# Nanobody design against a Bacillota PhnB-like protein

The target was a PhnB-like domain-containing protein from Bacillota, possibly a single domain of it: MPILIPTFNFSGKCEEALKLYQKAFDAKLLCMLRYSDADKRDYHWELTEEQKKYVYHSELLIGNQRIMLSDNIDVPFMTSYATFLTVIFDTKEEVQKAYDVLKENSTTIYPLDSTTYSSCRVVFIDKFGFRWGLMTEQTER

The starting design was a 114-residue nanobody (VHH): QVQLVESGGGLVQVGGSLRLSCVVSGSRSFVSETGWYRQAPGKRREMVADIDPLGDTKYAGSVKGRFTISRDNAKKTSYLQMNNVKPEDTGVYYCRLDFKEPYWGQGTQVTVSS

Folding the sequences together gives this model.
Amino acid sequence: MPILIPTFNFSGKCEEALKLYQKAFDAKLLCMLRYSDADKRDYHWELTEEQKKYVYHSELLIGNQRIMLSDNIDVPFMTSYATFLTVIFDTKEEVQKAYDVLKENSTTIYPLDSTTYSSCRVVFIDKFGFRWGLMTEQTER
Amino acid sequence: QVQLVESGGGLVQVGGSLRLSCVVSGSRSFVSETGWYRQAPGKRREMVADIDPLGDTKYAGSVKGRFTISRDNAKKTSYLQMNNVKPEDTGVYYCRLDFKEPYWGQGTQVTVSS
Repeated sequence: MPILIPTFNFSGKCEEALKLYQKAFDAKLLCMLRYSDADKRDYHWELTEEQKKYVYHSELLIGNQRIMLSDNIDVPFMTSYATFLTVIFDTKEEVQKAYDVLKENSTTIYPLDSTTYSSCRVVFIDKFGFRWGLMTEQTER
Repeated sequence: QVQLVESGGGLVQVGGSLRLSCVVSGSRSFVSETGWYRQAPGKRREMVADIDPLGDTKYAGSVKGRFTISRDNAKKTSYLQMNNVKPEDTGVYYCRLDFKEPYWGQGTQVTVSS
């Protein structure tokens, strides 16, 4: 049975993102490996001293969902907002807490407000360029 | 099969030093949170020291300043350096690795004698 794992690429900012997401989502850092500790057979270039500190692989657990995060230094990539993640919380207070942590240097798409399908929703692009939706699924008062 | 094997326990004099090691085997290639716990007879197992995947450490108040947790990622080994040991440090010391669920070693006995 396949498992779908969201994966995030950074350009040297992955460790900063790990710390921020741990705070925002009360996420558990499951594992991490720096390029300096990675198997040298897995890459084909000489690492600079700065690159040695970058994150080769990491995983956070948000609720029951693993996500993967790394610094991608071997191929170019670009960001896109067509695909993004939505995090569902039980309470408005949890949505607010996560947004308060992530909102610094963010770009708001839909401000924190209620909708016909959510008592509390916000959609934004965080400081690393990733689009998030944070919301409740509760609609009752 | 993830397995944790502690070593380095034994008899140590009050005020002395001892280094415990925990080797992780069973195809773990990534660094996870690891820790050392101890249990004296008739007492609960208690946290002694912890190191997260980023290298941040935590210590029980009773060992802070005397014990140091570290790891060697290339050797997949965690260490507990125990300095200035006291009689209350006597117990079985367990290595813990925490991924999605905890893994425990068999334990190694440390006995502090006067």

Residues are numbered sequentially along each chain, with no antibody numbering scheme. All structures here were modeled, so every effect on binding is a prediction and none is a measurement.

## The site

The site centered on the target strand running from K28 to R34. Beside it lay the target's strand residues H57, E59, L61 and R66, and its helical residues E15, L18, K19, Q22 and D37.

In the starting design, CDR1 lay along the central strand, with binder V31 paired backbone to backbone with target M32. CDR2 covered target L29 and reached the helix at E15 and K19. CDR3 sat over target L30, with binder D98 forming a salt bridge to target K28. From the framework, binder N73 hydrogen-bonded to target D37.

Each trial made one or more substitutions in the binder and was compared with the parent sequence, meaning the best design up to that point.

## The central strand and the patch around target L30

Trial 1 was S29N/V31I, both in CDR1. Binder S29 only grazed target L33, while V31 made the backbone pairing with target M32. The variant was predicted to bind about as well as the parent sequence, which stayed in place. N29 remained at the fringe, and I31 kept the pairing while adding side-chain contact with target L33. A main-chain hydrogen bond can survive a change of side chain, which probably explains the tolerance, and the extra packing brought no evident benefit.

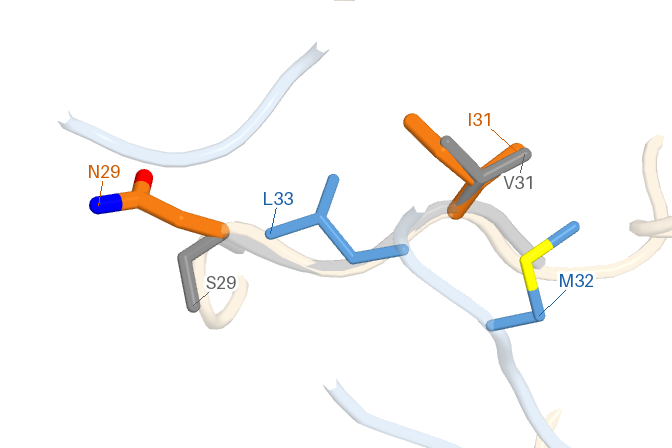
Binder S29N and V31I beside target M32 and L33, with old side chains in gray, new ones in orange and target residues in blue. These views use one predicted model apiece and draw its polar contacts as dashes; the text follows the consensus of the predictions, so the two can differ.

Trial 2 was K100L, in CDR3. The binder's lysine rested on target L30, with its positive charge near that of target R66. For K100L, predicted binding was higher, and the variant became the parent sequence. The leucine packed against target L30, L61 and R66. It likely helped both by removing the repulsion and by covering a nonpolar patch, to which an arginine can contribute the hydrocarbon part of its side chain.

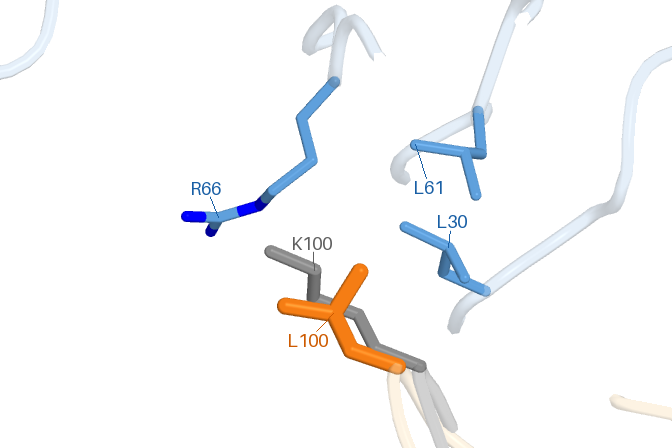
Binder K100L with target L30, L61 and R66.

Trial 3 combined P53G in CDR2 with L100F in CDR3. Binder P53 sat against target L29, C31 and M32, and L100 covered target L30, L61 and R66. Modeled binding worsened sharply, and the pair was dropped. No reliable bound structure emerged, so there were no new contacts to inspect. Glycine may have loosened a loop that proline held in shape, or phenylalanine may have been too large for the patch.

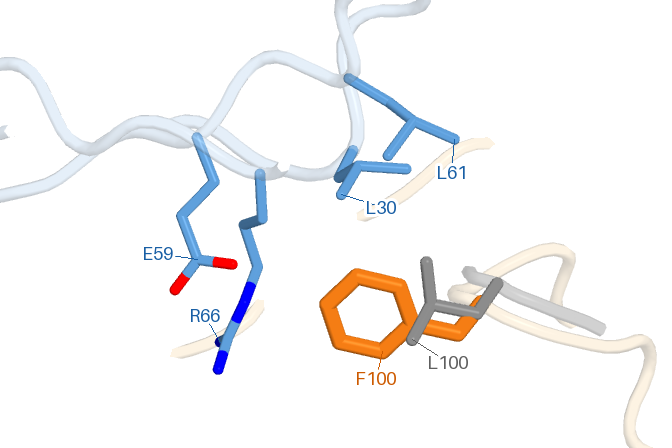
Binder L100F with target L30, E59, L61 and R66.

Trial 4 was P53D/D98G, replacing the same proline along with the CDR3 aspartate that paired with target K28. The variant's affinity was estimated to be far below that of the parent sequence, and its position on the target was again uncertain. Aspartate would bring a charge to a largely nonpolar stretch of strand, while glycine could not form the salt bridge. Either could have been costly, and the trial did not separate them.

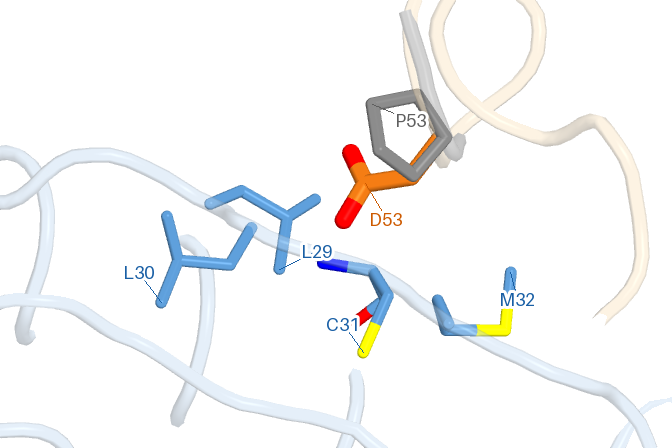
Binder P53D, laid onto the earlier design's pose, with target L29, L30, C31 and M32.

Trial 5 was F30K, in CDR1, where the binder's ring lay against target C31, L33 and H57. The predicted effect on binding was unfavorable. The lysine still touched target C31 and H57 and gained a salt bridge to E59, but lost L33. An exposed ion pair, which competes with water, was apparently a poor exchange for broad aromatic packing.

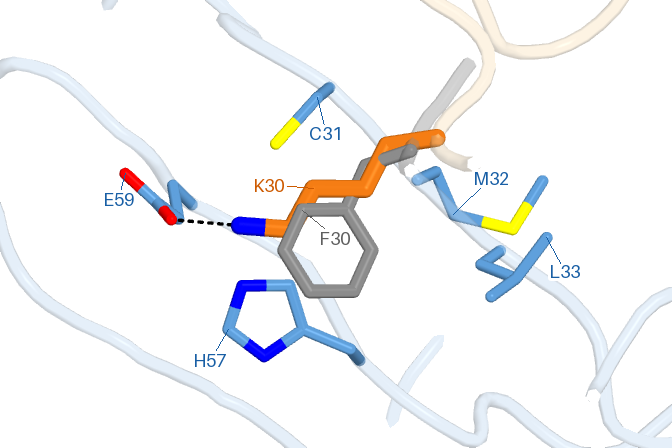
Binder F30K with target C31, M32, L33, H57 and E59.

Trial 6 was L100D, at the binder leucine covering target L30, L61 and R66. This variant was expected to bind worse than the parent sequence. Although a negative charge might seem a natural partner for target R66, the aspartate formed no salt bridge and only brushed L30. Together with trial 2, this suggested that nonpolar coverage mattered more here than charge of either sign.

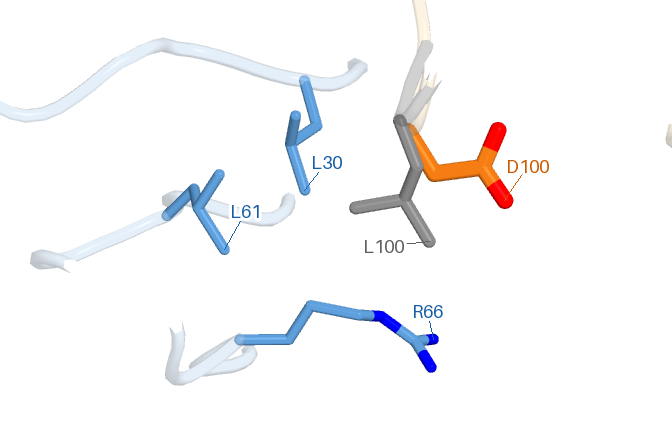
Binder L100D with target L30, L61 and R66.

Trial 7 was V31K/L100Y. Binder V31 paired with the backbone of target M32, and L100 occupied the patch at target L30, L61 and R66. Predicted binding was much lower, and the model could not place the nanobody with confidence. Both variants with an aromatic ring at binder position 100 had now fared badly, which hinted at a size limit. Each carried a second substitution, however, and here the new lysine could equally have been responsible.

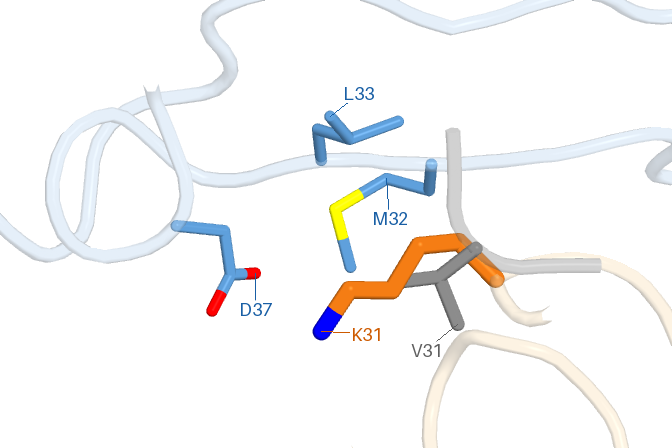
Binder V31K with target M32, L33 and D37.

## The helix face and the strand beside it

Trial 8 was L54I/F99M. In CDR2, binder L54 touched target E15, K19 and L29. In CDR3, F99 made a backbone hydrogen bond to target K28 and packed on L30 and C31. Binding worsened in the prediction. I54 lost target E15, while M99 kept only faint contact with target K28 and L30. Both replacements were hydrophobic, so the loss probably reflected shape, though it could not be assigned to either one.

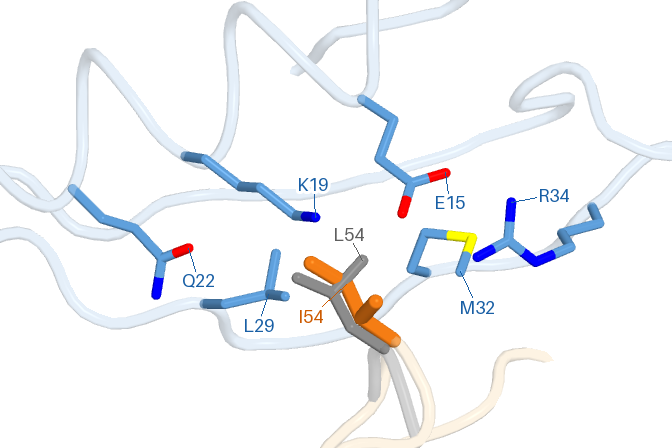
Binder L54I with target E15, K19, Q22, L29, M32 and R34.

Trial 9 was L54K alone, again changing the binder leucine that lay against target E15, K19 and L29. Its affinity was estimated to be lower than that of the parent sequence. The lysine touched target L29 and M32 but left both helix residues, forming no salt bridge with E15. Despite its charged rim, this part of the target seemed to reward packing, and target K19 may also have discouraged another positive charge.

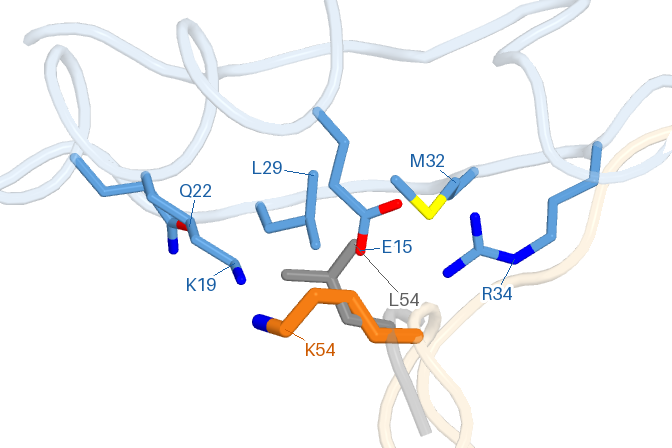
Binder L54K with target E15, K19, Q22, L29, M32 and R34.

Trial 10 was S32Y/L54F. Binder S32, in CDR1, hydrogen-bonded to the backbone of target L30, and L54 spanned target E15, K19 and L29. The predicted effect was favorable, and both substitutions entered the parent sequence alongside K100L.

Y32 gave up the hydrogen bond and packed on target C31. F54 kept the leucine's contacts and added target L18 and M32, plausibly filling more of the space between helix and strand. Elsewhere, binder R28 gained a salt bridge to target E59, and binder F99 lost contact with target C31. The gain belonged to the pair, since neither substitution was made alone.

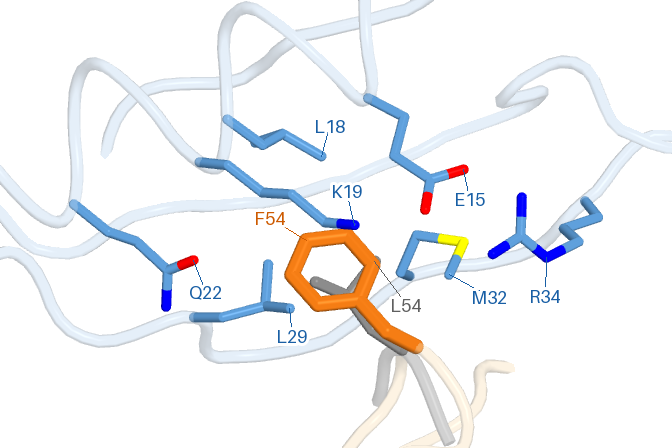
Binder L54F with target E15, L18, K19, Q22, L29, M32 and R34.

## Target C31, M32 and the polar pair E59 and R66

Trial 11 was Y32L/F99K. Binder Y32 rested on target C31, while F99 packed on target L30 and bonded through the backbone to target K28. The variant was predicted to bind far worse, with no dependable bound arrangement. It removed two rings from the central strand and put a positive charge near target R66, and any of these changes might have unsettled the interface.

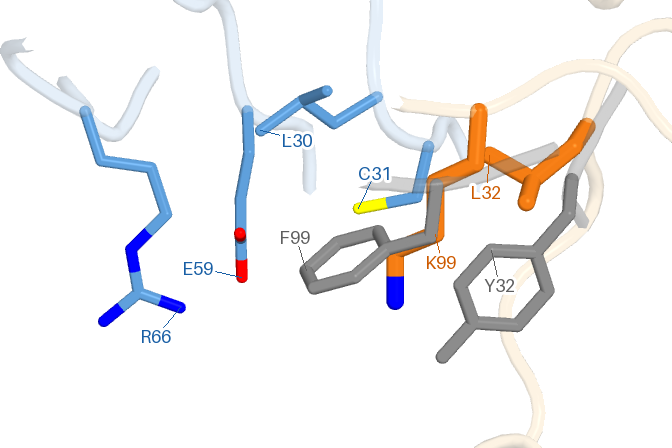
Binder Y32L and F99K with target L30, C31, E59 and R66.

Trial 12 was Y32H, changing only the binder ring that lay on target C31. For Y32H, computed binding was lower. Histidine kept that contact and even restored a hydrogen bond to the backbone of target L30, so the contacts alone did not explain the decline. Its smaller, more polar ring may have covered the surface less well than tyrosine.

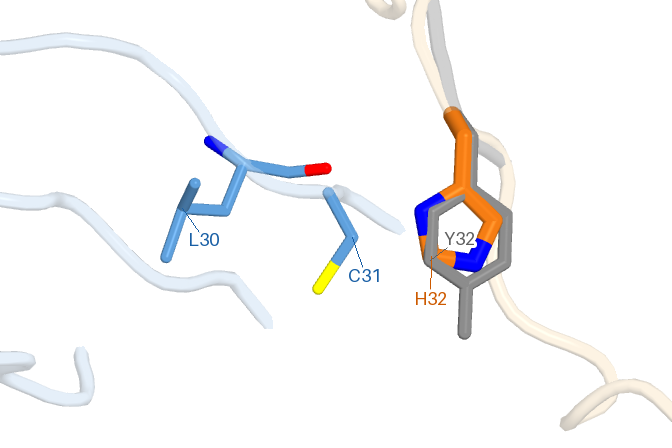
Binder Y32H with target L30 and C31.

Trial 13 was V31N, at the binder residue paired with the backbone of target M32. Predicted binding held, and the parent sequence kept its valine. Asparagine preserved the pairing and added a hydrogen bond to the same target backbone, while binder N73 lost its bond to target D37. The gain and loss may have offset each other. As with isoleucine, the main chain appeared to do most of the work.

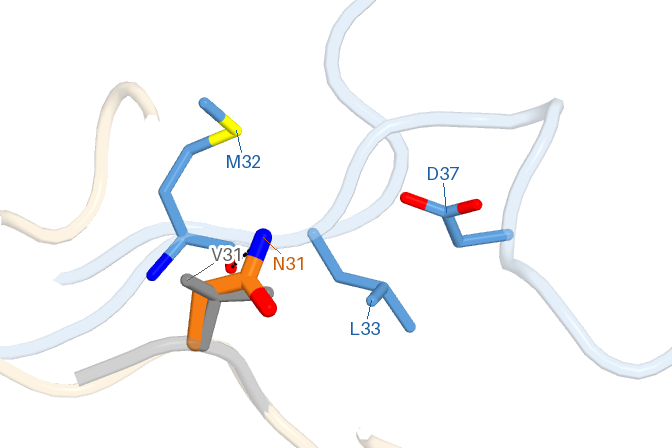
Binder V31N with target M32, L33 and D37.

Trial 14 was R28K/F99Y. Binder R28, in CDR1, formed a salt bridge with target E59 but also lay near the like charge of target R66. Binder F99 packed on target L30 and made the backbone bond to target K28. The variant's affinity was estimated to be higher than that of the parent sequence, and both substitutions were carried forward.

The binder's new K28 made no stable contact with the target. Y99 kept the phenylalanine's interactions and added hydrogen bonds to target E59 and R66. A tyrosine hydroxyl can both donate and accept, which suits such an oppositely charged pair. Relief of the repulsion between the arginines may also have contributed.

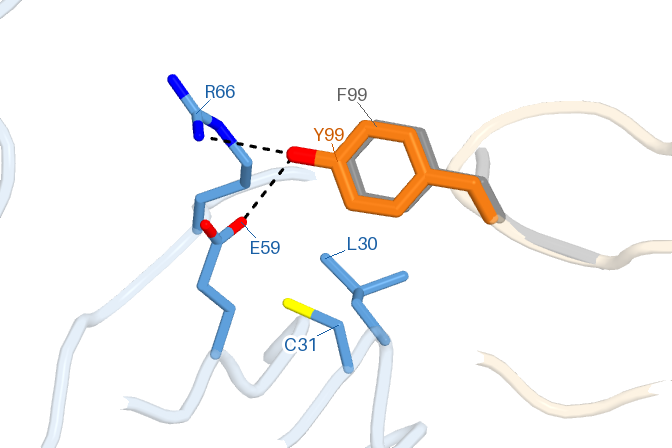
Binder F99Y with target L30, C31, E59 and R66.

## Target L29 and the flanks of the strand

Trial 15 was Y32W/P53N. Binder Y32 packed on target C31, and P53 on target L29. The predicted effect was strongly unfavorable. W32 still touched target C31, and N53 packed on target L29 and C31 and hydrogen-bonded to the L29 backbone. Binder F54, however, lost target L18. The bulkier ring or the loss of proline may have shifted CDR2, but these modest contact changes did not account for so large a drop.

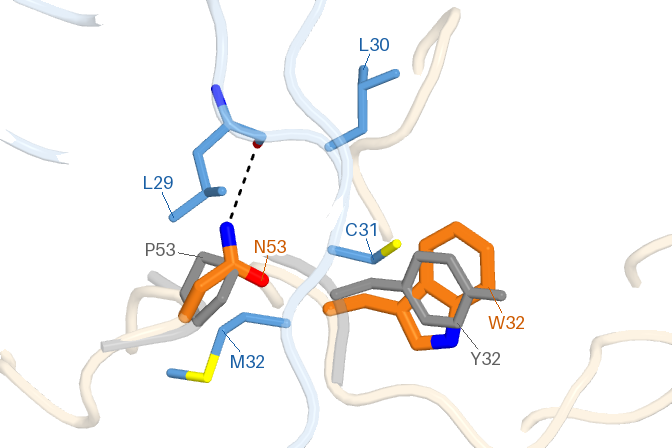
Binder Y32W and P53N with target L29, L30, C31 and M32.

Trial 16 was F54L/L100K, restoring two starting residues. Binder F54 touched target E15, L18, K19, L29 and M32, and L100 covered target L30, L61 and R66. The variant was expected to bind worse and was not kept. L54 lost target L18 and M32, while K100 lost the packing and again placed its charge near target R66. Binder Y99 gained packing on target E59 but lost its backbone bond to target K28, and binder N73 lost its bond to target D37. The result agreed with trials 2 and 10, without isolating the value of F54.

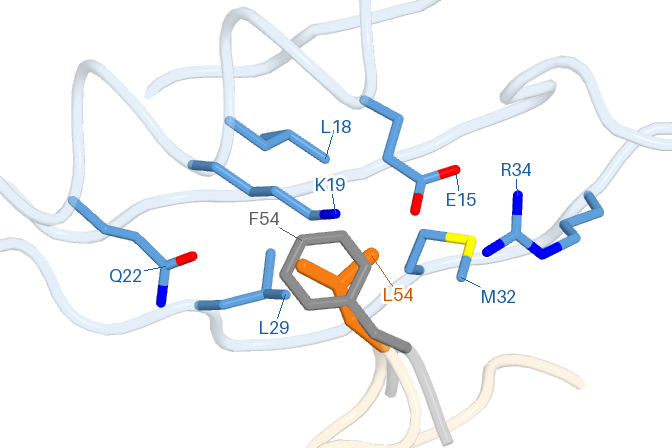
Binder F54L with target E15, L18, K19, Q22, L29, M32 and R34.

## The resulting complex

The best design came from trial 14 and carried R28K/S32Y/L54F/F99Y/K100L: QVQLVESGGGLVQVGGSLRLSCVVSGSKSFVYETGWYRQAPGKRREMVADIDPFGDTKYAGSVKGRFTISRDNAKKTSYLQMNNVKPEDTGVYYCRLDYLEPYWGQGTQVTVSS

It was predicted to bind far better than the starting design, although confidence in its modeled interface was only moderate.

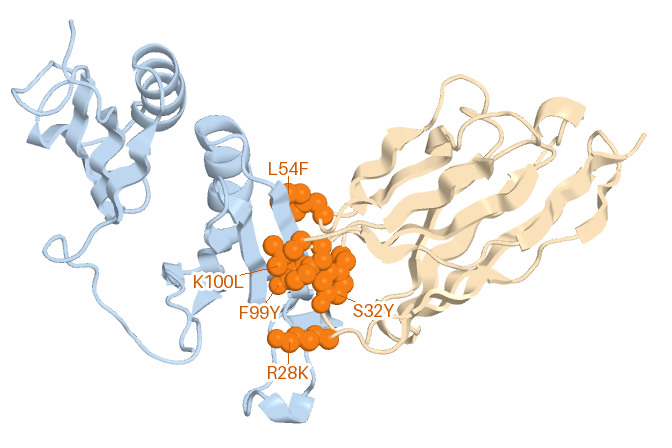
The whole final complex, with the target in pale blue, the binder in pale orange and side chains that differ from the start as orange spheres.

## What the target wants from a binder

The predictions favored nonpolar coverage along the central strand and on both flanks. Single substitutions supported leucine at binder position 100 over target L30, L61 and R66, phenylalanine at 30 against target C31, L33 and H57, and tyrosine over histidine at 32 on target C31. Paired substitutions supported phenylalanine at binder position 54, between the helix and target L29, and tyrosine at 99, packing on target L30 with its hydroxyl serving E59 and R66.

The backbone pairing of binder position 31 with target M32 persisted with valine, isoleucine or asparagine. Binder P53 on target L29 and binder D98 opposite target K28 looked worth keeping, although they were only ever replaced alongside another residue.

The predictions disfavored charged side chains at the packing positions, namely lysine at binder 30, 54 or 100 and aspartate at 100, even with an opposite charge nearby. Aromatic rings at 100, lysine at 31 or 99, and leucine or tryptophan at 32 appeared only in double variants with much poorer predicted binding, so they remained suspect. An added hydrogen bond or salt bridge was not enough on its own, and the favored designs gained polar contacts while keeping the nonpolar surface covered.